Mutations in an antibody Fv against the Panagrolaimus signal recognition particle 9 kDa protein

Target, signal recognition particle 9 kDa protein from Panagrolaimus: MPYCLTFSDFEAAAKSLWSTASKKSPRLLLHYKNSGEIVFKVTDDISCFLFSTDQQTDLKNFEKLNIELMRMVVS

Starting Fv, with the heavy chain (HC) and light chain (LC) each numbered sequentially: VH: EVQLVESGGGLVQPGGSLRLSCAASGFPSNYLHIHWVRQAPGKGLEWVASIEDVFEETSYADSVKGRFTISADTSKNTAYLQMNSLRAEDTAVYYCARYGDDYSGGYFSLTGFGYWGQGTLVTVSS VL: DIQMTQSPSSLSASVGDRVTITCRASQSIDDVLAWYQQKPGKAPKLLIYSASTLQSGVPSRFSGSRSGTDFTLTISSLQPEDFATYYCQQGYDLPYTFGQGTKVEIK

Folding the sequences together gives this model.
Amino acid sequence: MPYCLTFSDFEAAAKSLWSTASKKSPRLLLHYKNSGEIVFKVTDDISCFLFSTDQQTDLKNFEKLNIELMRMVVS
Amino acid sequence: EVQLVESGGGLVQPGGSLRLSCAASGFPSNYLHIHWVRQAPGKGLEWVASIEDVFEETSYADSVKGRFTISADTSKNTAYLQMNSLRAEDTAVYYCARYGDDYSGGYFSLTGFGYWGQGTLVTVSS
Amino acid sequence: DIQMTQSPSSLSASVGDRVTITCRASQSIDDVLAWYQQKPGKAPKLLIYSASTLQSGVPSRFSGSRSGTDFTLTISSLQPEDFATYYCQQGYDLPYTFGQGTKVEIK
Repeated sequence: MPYCLTFSDFEAAAKSLWSTASKKSPRLLLHYKNSGEIVFKVTDDISCFLFSTDQQTDLKNFEKLNIELMRMVVS
Repeated sequence: EVQLVESGGGLVQPGGSLRLSCAASGFPSNYLHIHWVRQAPGKGLEWVASIEDVFEETSYADSVKGRFTISADTSKNTAYLQMNSLRAEDTAVYYCARYGDDYSGGYFSLTGFGYWGQGTLVTVSS
Repeated sequence: DIQMTQSPSSLSASVGDRVTITCRASQSIDDVLAWYQQKPGKAPKLLIYSASTLQSGVPSRFSGSRSGTDFTLTISSLQPEDFATYYCQQGYDLPYTFGQGTKVEIK
């Protein structure tokens, strides 16, 4: 199954790519479908992980994750 | 059982068109990430194009840009390669291929191409 | 584009021999290198990914290693079924590129 089962699993994948394990510059992406489905993607163009949700709380969690990842780059 | 099946190959004149299909089975139907790789008779392997259908990301080799279009129908778990303005140098066996890893099981789920179809022959000849 | 230079282009060896095939990338590709085996009339079969990780179901006599931009596929004890052409492939940058292949012939 190409989608992470939980946001927590997606978050762990994102942190792993932002750590010293990433081989290329990673990025975080969001795609909003007309159906109301929201798809998150994290990738360094070598590995790719997806998470799908229709919950607004997951958007807030995505925003918090993005801020956390920016802090990891600065340190 | 995981399987990729190509179809649509044949004989075509230079300047002609052909559409190849890659039907995937045993994979999750809500995600399709397919690559086309070709092999000219007696030659090595050449990557041609790829599609990831959720974010609609496509990429092409320079040798086929503007002539080939890759697309997908997620509901049929099928990728397509529309080949226009065909040239003699496009003569090859065309394989579709997919990474072998299951994204749901790991955070680094990309491997080499673990799944390949058996190929379909395209011959471009006067 | 990243060029993959593979050597030798062909070799002959006896059953039981240790065989090495090398592949050099024209620029850094980290460890994002795969090895494939292809028999006549068949699709390629993945042997090694990420330079040194053995694909499931592949015999342990196959191994891969990396030194900078130089990559090696080793068959520790050549078997009759290992007659095939071997390709390396970088997956670091598009377009993905393959080495030109190494044909392994059994004496």

All structures and binding effects described here are computed predictions, and none has been measured.

Mutant 1. Here LC V32M lowers predicted binding. LC Val32, in CDR-L1, rests against Ile46 in a target loop, and methionine reaches the same residue without finding another partner. Elsewhere, HC Tyr107 shifts from target Phe49 to Pro2. The longer, more flexible side chain may cost more to hold in place, though the contacts give no clear cause. The starting Fv remains the working design.

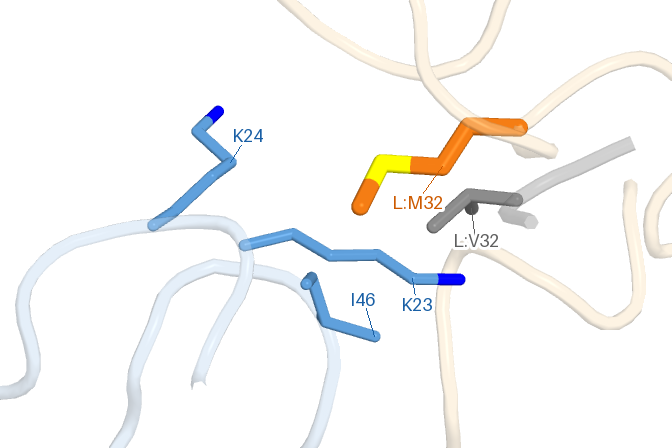
LC V32M beside target Lys23, Lys24 and Ile46, with the old side chain in gray, the new one in orange and target residues in blue. Only one of the repeated predictions is pictured each time, with dashes for its possible hydrogen bonds; the text follows the consensus of the predictions, so the two can differ.

Mutant 2. Incorporating HC V54M is predicted to boost affinity. HC Val54, in CDR-H2, contacts only Val39 on a target strand. Methionine keeps that contact, extends to target His31 and Lys33, and makes a backbone hydrogen bond to His31. HC Tyr31 also gains a hydrogen bond to target Lys41, while LC Asp31 loses its salt bridge to target Lys23. A long, unbranched side chain probably covers more of this strand surface and lets the loop settle close enough for its backbone to bond. HC V54M joins the working design.

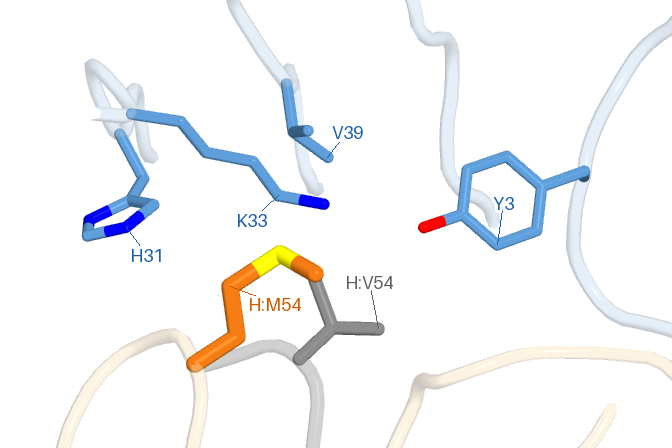
HC V54M with target Tyr3, His31, Lys33 and Val39.

Mutant 3. The LC Y92G variant shows poorer predicted binding. LC Tyr92, in CDR-L3, lies against target Lys24 and Ile46, hydrogen bonds to the backbone of Lys23, and uses its own backbone to bond to Lys24. Glycine retains only that last interaction. The decline suggests that the side chain matters, with a ring to cover nonpolar surface and a hydroxyl to engage the target loop. The working design keeps tyrosine.

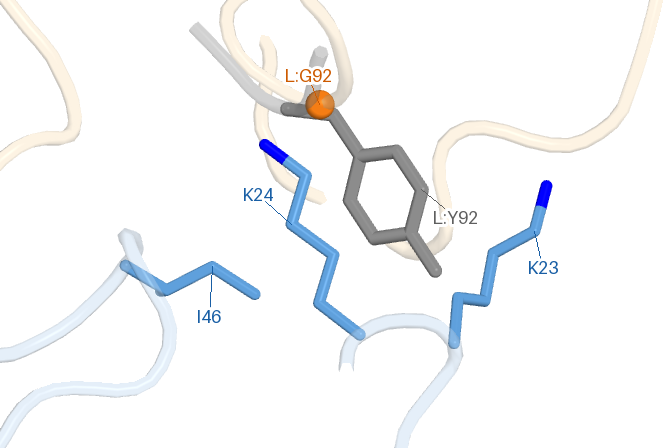
LC Y92G with target Lys23, Lys24 and Ile46.

Mutant 4. Here HC D101Q sharply lowers predicted binding. HC Asp101, in CDR-H3, only grazes target Met1, yet with glutamine the model cannot place the antibody reliably. So marginal a contact does not explain the loss. One possibility is that the short, charged side chain helps shape CDR-H3 in a way that a longer, neutral amide cannot. The mutation is dropped.

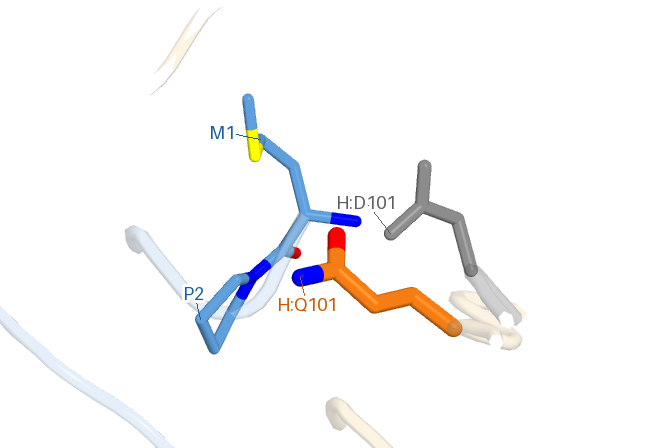
HC D101Q near target Met1 and Pro2, with the mutant overlaid on the earlier design's pose.

Mutant 5. Incorporating HC E57D is expected to reduce affinity greatly. In the working design, HC Glu57 of CDR-H2 forms salt bridges with Arg27 and Lys41 on the target's strands. The aspartate mutant has no dependable modelled arrangement, so its contacts cannot be read. Because the charge is conserved, reach is the likely problem: a side chain shorter by one methylene may be unable to span these basic residues. Glutamate stays.

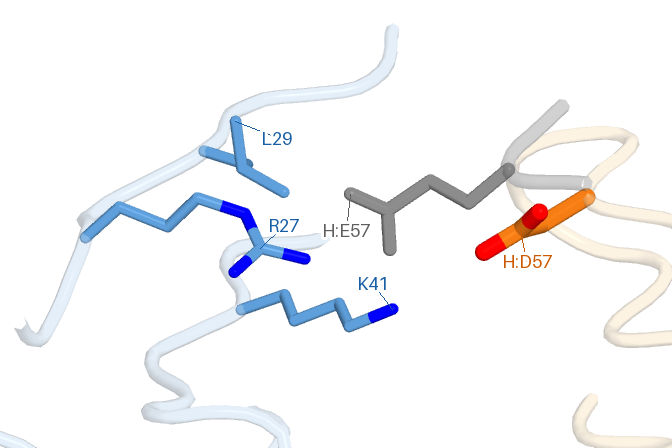
HC E57D with target Arg27, Leu29 and Lys41.

Mutant 6. The HC Y107G variant shows better predicted binding. HC Tyr107, in CDR-H3, leans against target Pro2, whereas glycine makes a main-chain hydrogen bond with that residue. Its neighbors gain as well: HC Asp102 now contacts target Met1 and bonds to its backbone, and HC Tyr103 hydrogen bonds to target Ser47. These gains apparently outweigh the loss of the bond from HC Tyr31 to target Lys41 and of the contact between LC Tyr92 and target Ile46. Removing the ring probably gives the loop the room and flexibility to fit closely against the target's N-terminus. HC Y107G is carried forward alongside HC V54M.

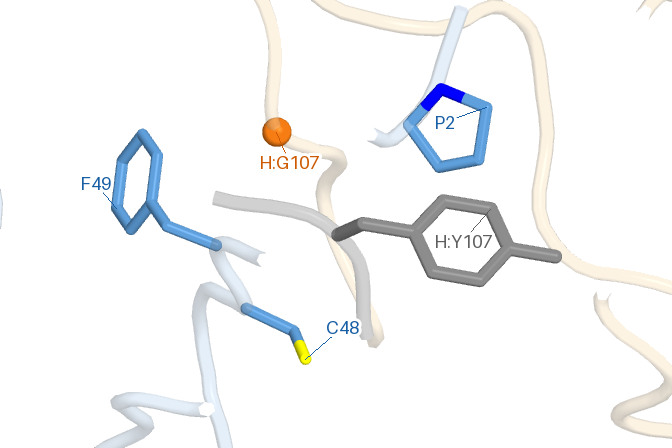
HC Y107G with target Pro2, Cys48 and Phe49, with the old binder overlaid on the new pose.

Mutant 7. Here HC L110M raises predicted binding. HC Leu110, in CDR-H3, sits against target Asp45, Ile46 and Cys48, where a loop runs into a strand, and shares a main-chain hydrogen bond with Ile46. Methionine has exactly the same partners, so the contacts alone do not account for the gain. Its unbranched, still nonpolar side chain may simply conform better to the surface. The working design becomes HC V54M+Y107G+L110M.

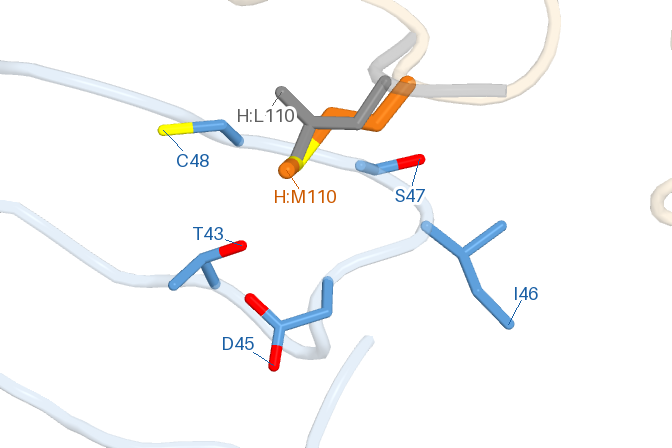
HC L110M with target Thr43, Asp45, Ile46, Ser47 and Cys48.

Mutant 8. Incorporating HC E52D is predicted to leave affinity about the same. HC Glu52, in CDR-H2, forms a salt bridge with target Lys41, and aspartate preserves it. The flexible lysine can presumably meet either carboxylate from here, in contrast to HC position 57, where the same shortening is poorly tolerated. With no advantage to the mutation, the working design retains glutamate.

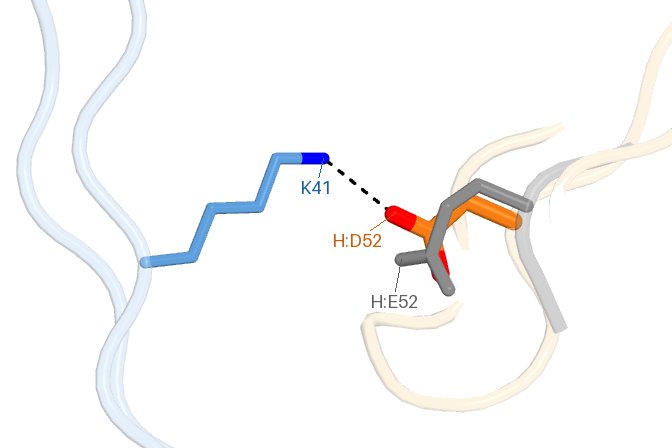
HC E52D with target Lys41.

Mutant 9. The HC Y103S variant shows much poorer predicted binding. HC Tyr103, in CDR-H3, covers Ser47 and Phe49 on a target strand and hydrogen bonds to Ser47. Serine loses all of this and merely brushes target Met1. HC Asp102 also lets go of Met1, and HC Gly107 loses the main-chain bond it makes to Met1 in the working design. LC Tyr92 regains target Ile46, which evidently does not compensate. A hydroxyl on a short side chain seems no substitute for a ring that reaches the strand and may steady the surrounding loop. The mutation is not kept.

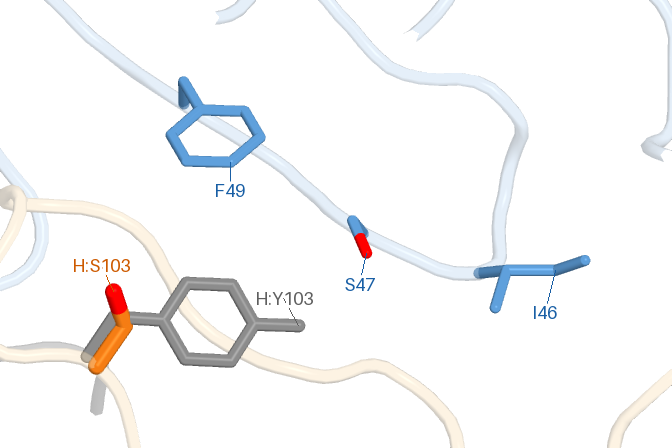
HC Y103S with target Ile46, Ser47 and Phe49.

Mutant 10. Here HC M110K lowers predicted binding by a large margin. Lysine keeps the contact and main-chain bond that HC Met110 makes with target Ile46, but gives up Asp45 and Cys48, and it forms no salt bridge with Asp45. The rest of CDR-H3 rearranges. HC Tyr103 meets target Pro2, HC Gly106 makes a main-chain bond with Cys48, and HC Phe108 contacts Ser47, while HC Asp102 releases Met1 and HC Tyr103 loses its bond to Ser47. Since leucine and methionine both fare better, the site appears to favor a nonpolar side chain, and a charge may be costly to bury there. Methionine stays.

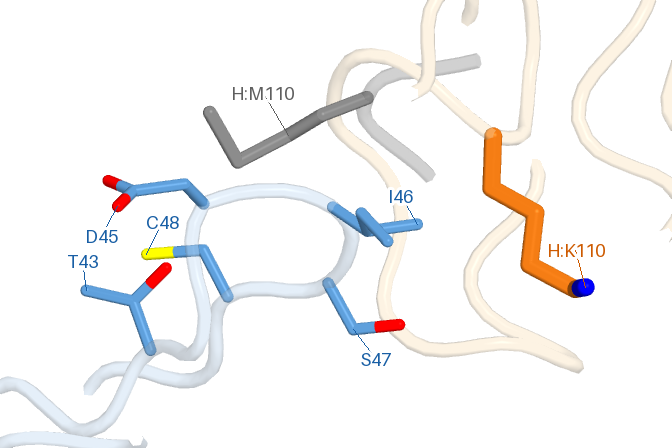
HC M110K with target Thr43, Asp45, Ile46, Ser47 and Cys48.

Mutant 11. Incorporating HC Y31D is expected to reduce affinity. HC Tyr31, in CDR-H1, lies across target Pro2 and Leu50. Aspartate leaves both and instead contacts and hydrogen bonds to target Tyr3. The new polar interaction probably cannot repay the lost cover over a nonpolar patch, which a small, charged side chain suits poorly. The working design is unchanged.

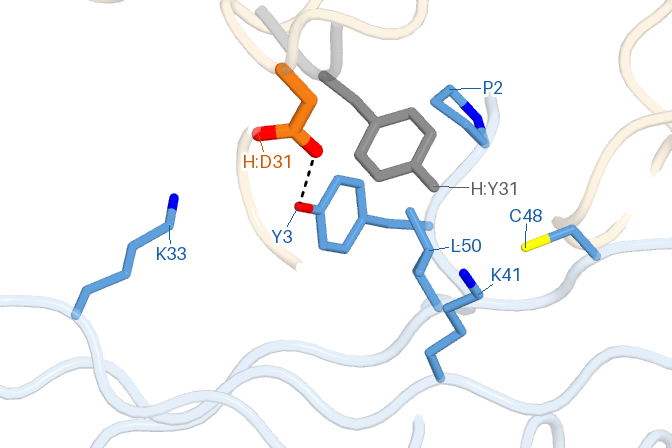
HC Y31D with target Pro2, Tyr3, Lys33, Lys41, Cys48 and Leu50.

Mutant 12. The HC Y103G variant shows far poorer predicted binding. In place of tyrosine's contacts with target Ser47 and Phe49, glycine makes no persistent contact at all. As with serine, HC Asp102 and HC Gly107 lose their hold on target Met1. The shared pattern supports the idea that HC Tyr103 both engages the strand and positions its neighbors at the N-terminus. Tyrosine is retained.

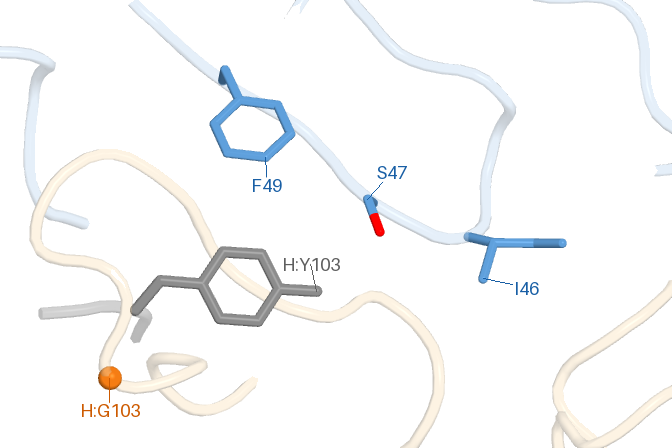
HC Y103G with target Ile46, Ser47 and Phe49.

Mutant 13. Here LC G91Q keeps predicted binding roughly steady. LC Gly91, in CDR-L3, has only a glancing contact with target Asp45, and glutamine does no more. LC Asp93 loses its salt bridge to target Lys24 with little apparent cost. Position 91 seems to have room for a side chain but offers this one no useful partner. The mutation is not adopted.

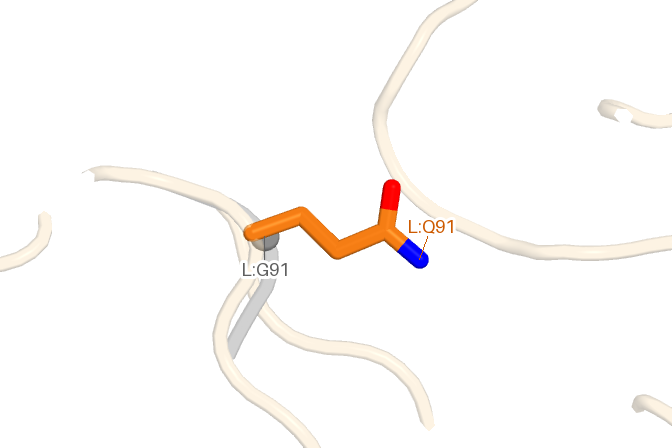
LC G91Q, with no target residue close enough to be drawn.

Mutant 14. Incorporating HC Y31W is predicted to reduce affinity. Tryptophan keeps tyrosine's contact with target Leu50 but loses Pro2, which aspartate also gives up. Aromatic character alone therefore seems insufficient, and the larger indole may be unable to sit against both residues at once. The working design keeps HC Tyr31.

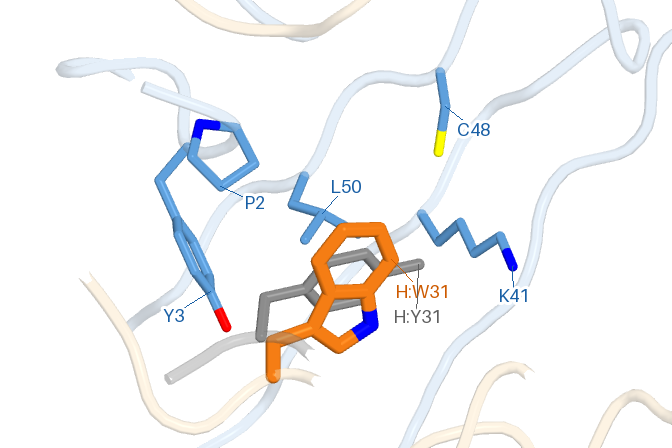
HC Y31W with target Pro2, Tyr3, Lys41, Cys48 and Leu50.

Mutant 15. The HC G105V variant shows much poorer predicted binding. HC Gly105, in CDR-H3, sits at the fringe of the interface near target Cys4, and with valine the placement of the antibody becomes uncertain. The faint original contact cannot explain this. Glycine may allow a backbone turn that a beta-branched residue resists, so that valine distorts the loop. The mutation is set aside.

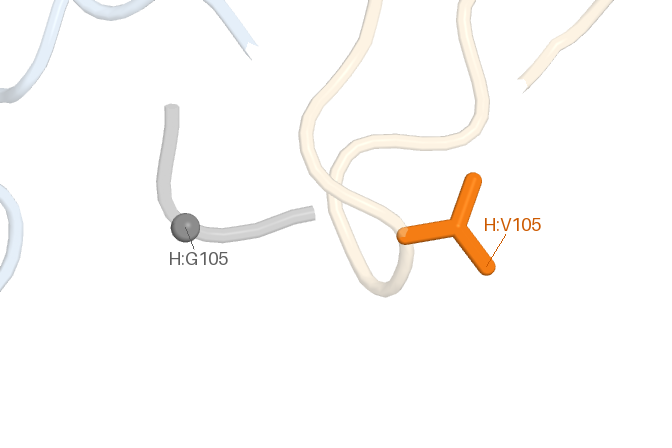
HC G105V overlaid on the earlier design's pose, with no target residue close enough to be drawn.

Mutant 16. Here HC D102L strongly lowers predicted binding. HC Asp102, in CDR-H3, contacts target Met1 and hydrogen bonds to its backbone. Leucine touches both Met1 and Pro2 but has no polar group to make that bond. The bond appears to be worth more than the added nonpolar contact, perhaps because a carboxylate complements the amino end of the modelled target chain. Aspartate stays.

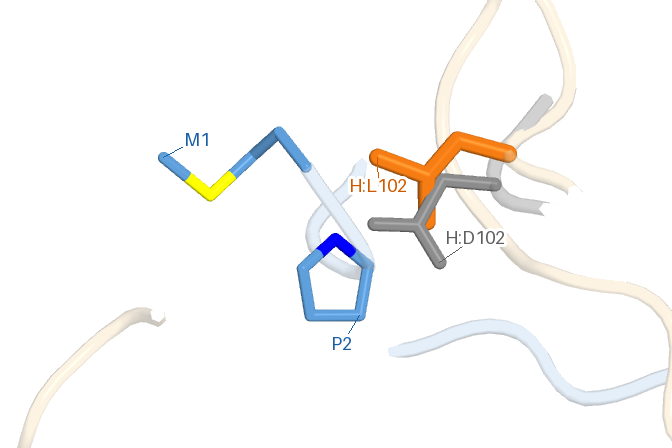
HC D102L with target Met1 and Pro2.

Mutant 17. Incorporating HC F108L is expected to reduce affinity. HC Phe108, in CDR-H3, rests against target Pro2 and Cys48 and makes a main-chain hydrogen bond with Cys48. Leucine preserves the bond and the Pro2 contact but no longer fits snugly against Cys48. The broad ring probably bridges the N-terminus and the strand better than a smaller aliphatic group does. The working design keeps phenylalanine.

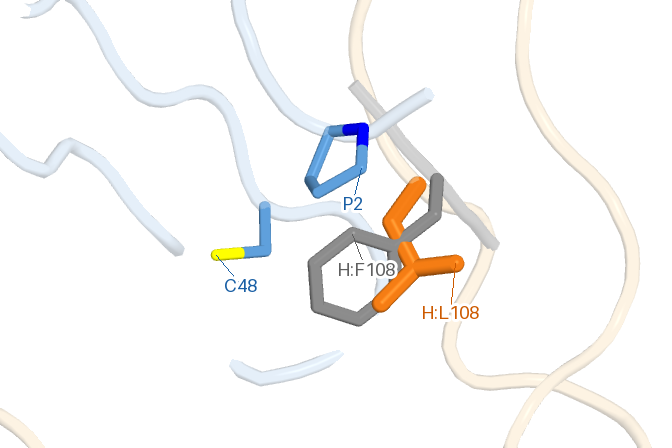
HC F108L with target Pro2 and Cys48.

The best design overall is HC V54M+Y107G+L110M, with the light chain unchanged. It is predicted to bind far better than the starting Fv, and its interface is modelled with confidence.

Final sequence: VH: EVQLVESGGGLVQPGGSLRLSCAASGFPSNYLHIHWVRQAPGKGLEWVASIEDMFEETSYADSVKGRFTISADTSKNTAYLQMNSLRAEDTAVYYCARYGDDYSGGGFSMTGFGYWGQGTLVTVSS VL: DIQMTQSPSSLSASVGDRVTITCRASQSIDDVLAWYQQKPGKAPKLLIYSASTLQSGVPSRFSGSRSGTDFTLTISSLQPEDFATYYCQQGYDLPYTFGQGTKVEIK

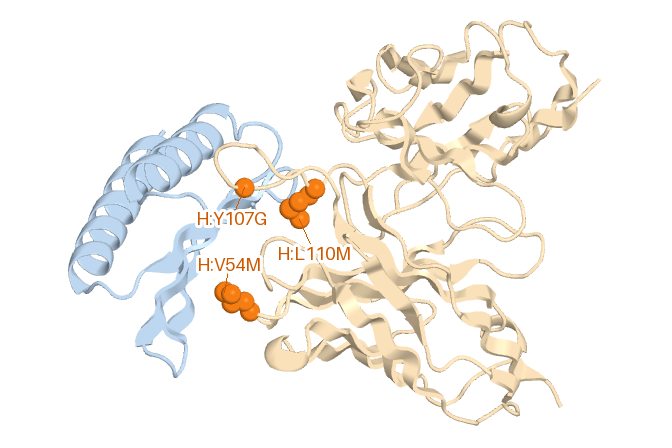
The whole final complex, with the target in pale blue, the binder in pale orange and the side chains that differ from the start as orange spheres.

The predictions favor a CDR-H3 that fits closely against both the target's N-terminus and the stretch from Asp45 to Phe49. That means aspartate at HC 102 to bond to Met1, tyrosine at HC 103 over Ser47 and Phe49, glycine at HC 107 for main-chain bonds to Met1 and Pro2, phenylalanine at HC 108 across Pro2 and Cys48, and a flexible, nonpolar methionine at HC 110 beside Ile46. HC Asp101 and HC Gly105 are worth preserving despite their scant contact, possibly because they shape the loop.

On the target's strands, the models favor methionine at HC 54 against His31 and Val39, next to HC Phe55, which covers Leu29 to His31, Val39 and Lys41 but is not varied here. Target Arg27 and Lys41 call for acidic partners, with the length of glutamate at HC 57 and either acid at HC 52. Tyrosine is preferred at HC 31 for Pro2 and Leu50 and at LC 92 for Lys23 and Lys24, while valine suits LC 32 beside Ile46.

The predictions argue against trimming the aromatic side chains at HC 31, HC 103, HC 108 and LC 92, shortening the acid at HC 57, placing lysine at HC 110, or trading the hydrogen bond at HC 102 for nonpolar contact. They also disfavor extra bulk at HC 31, HC 105, HC 107 and LC 32.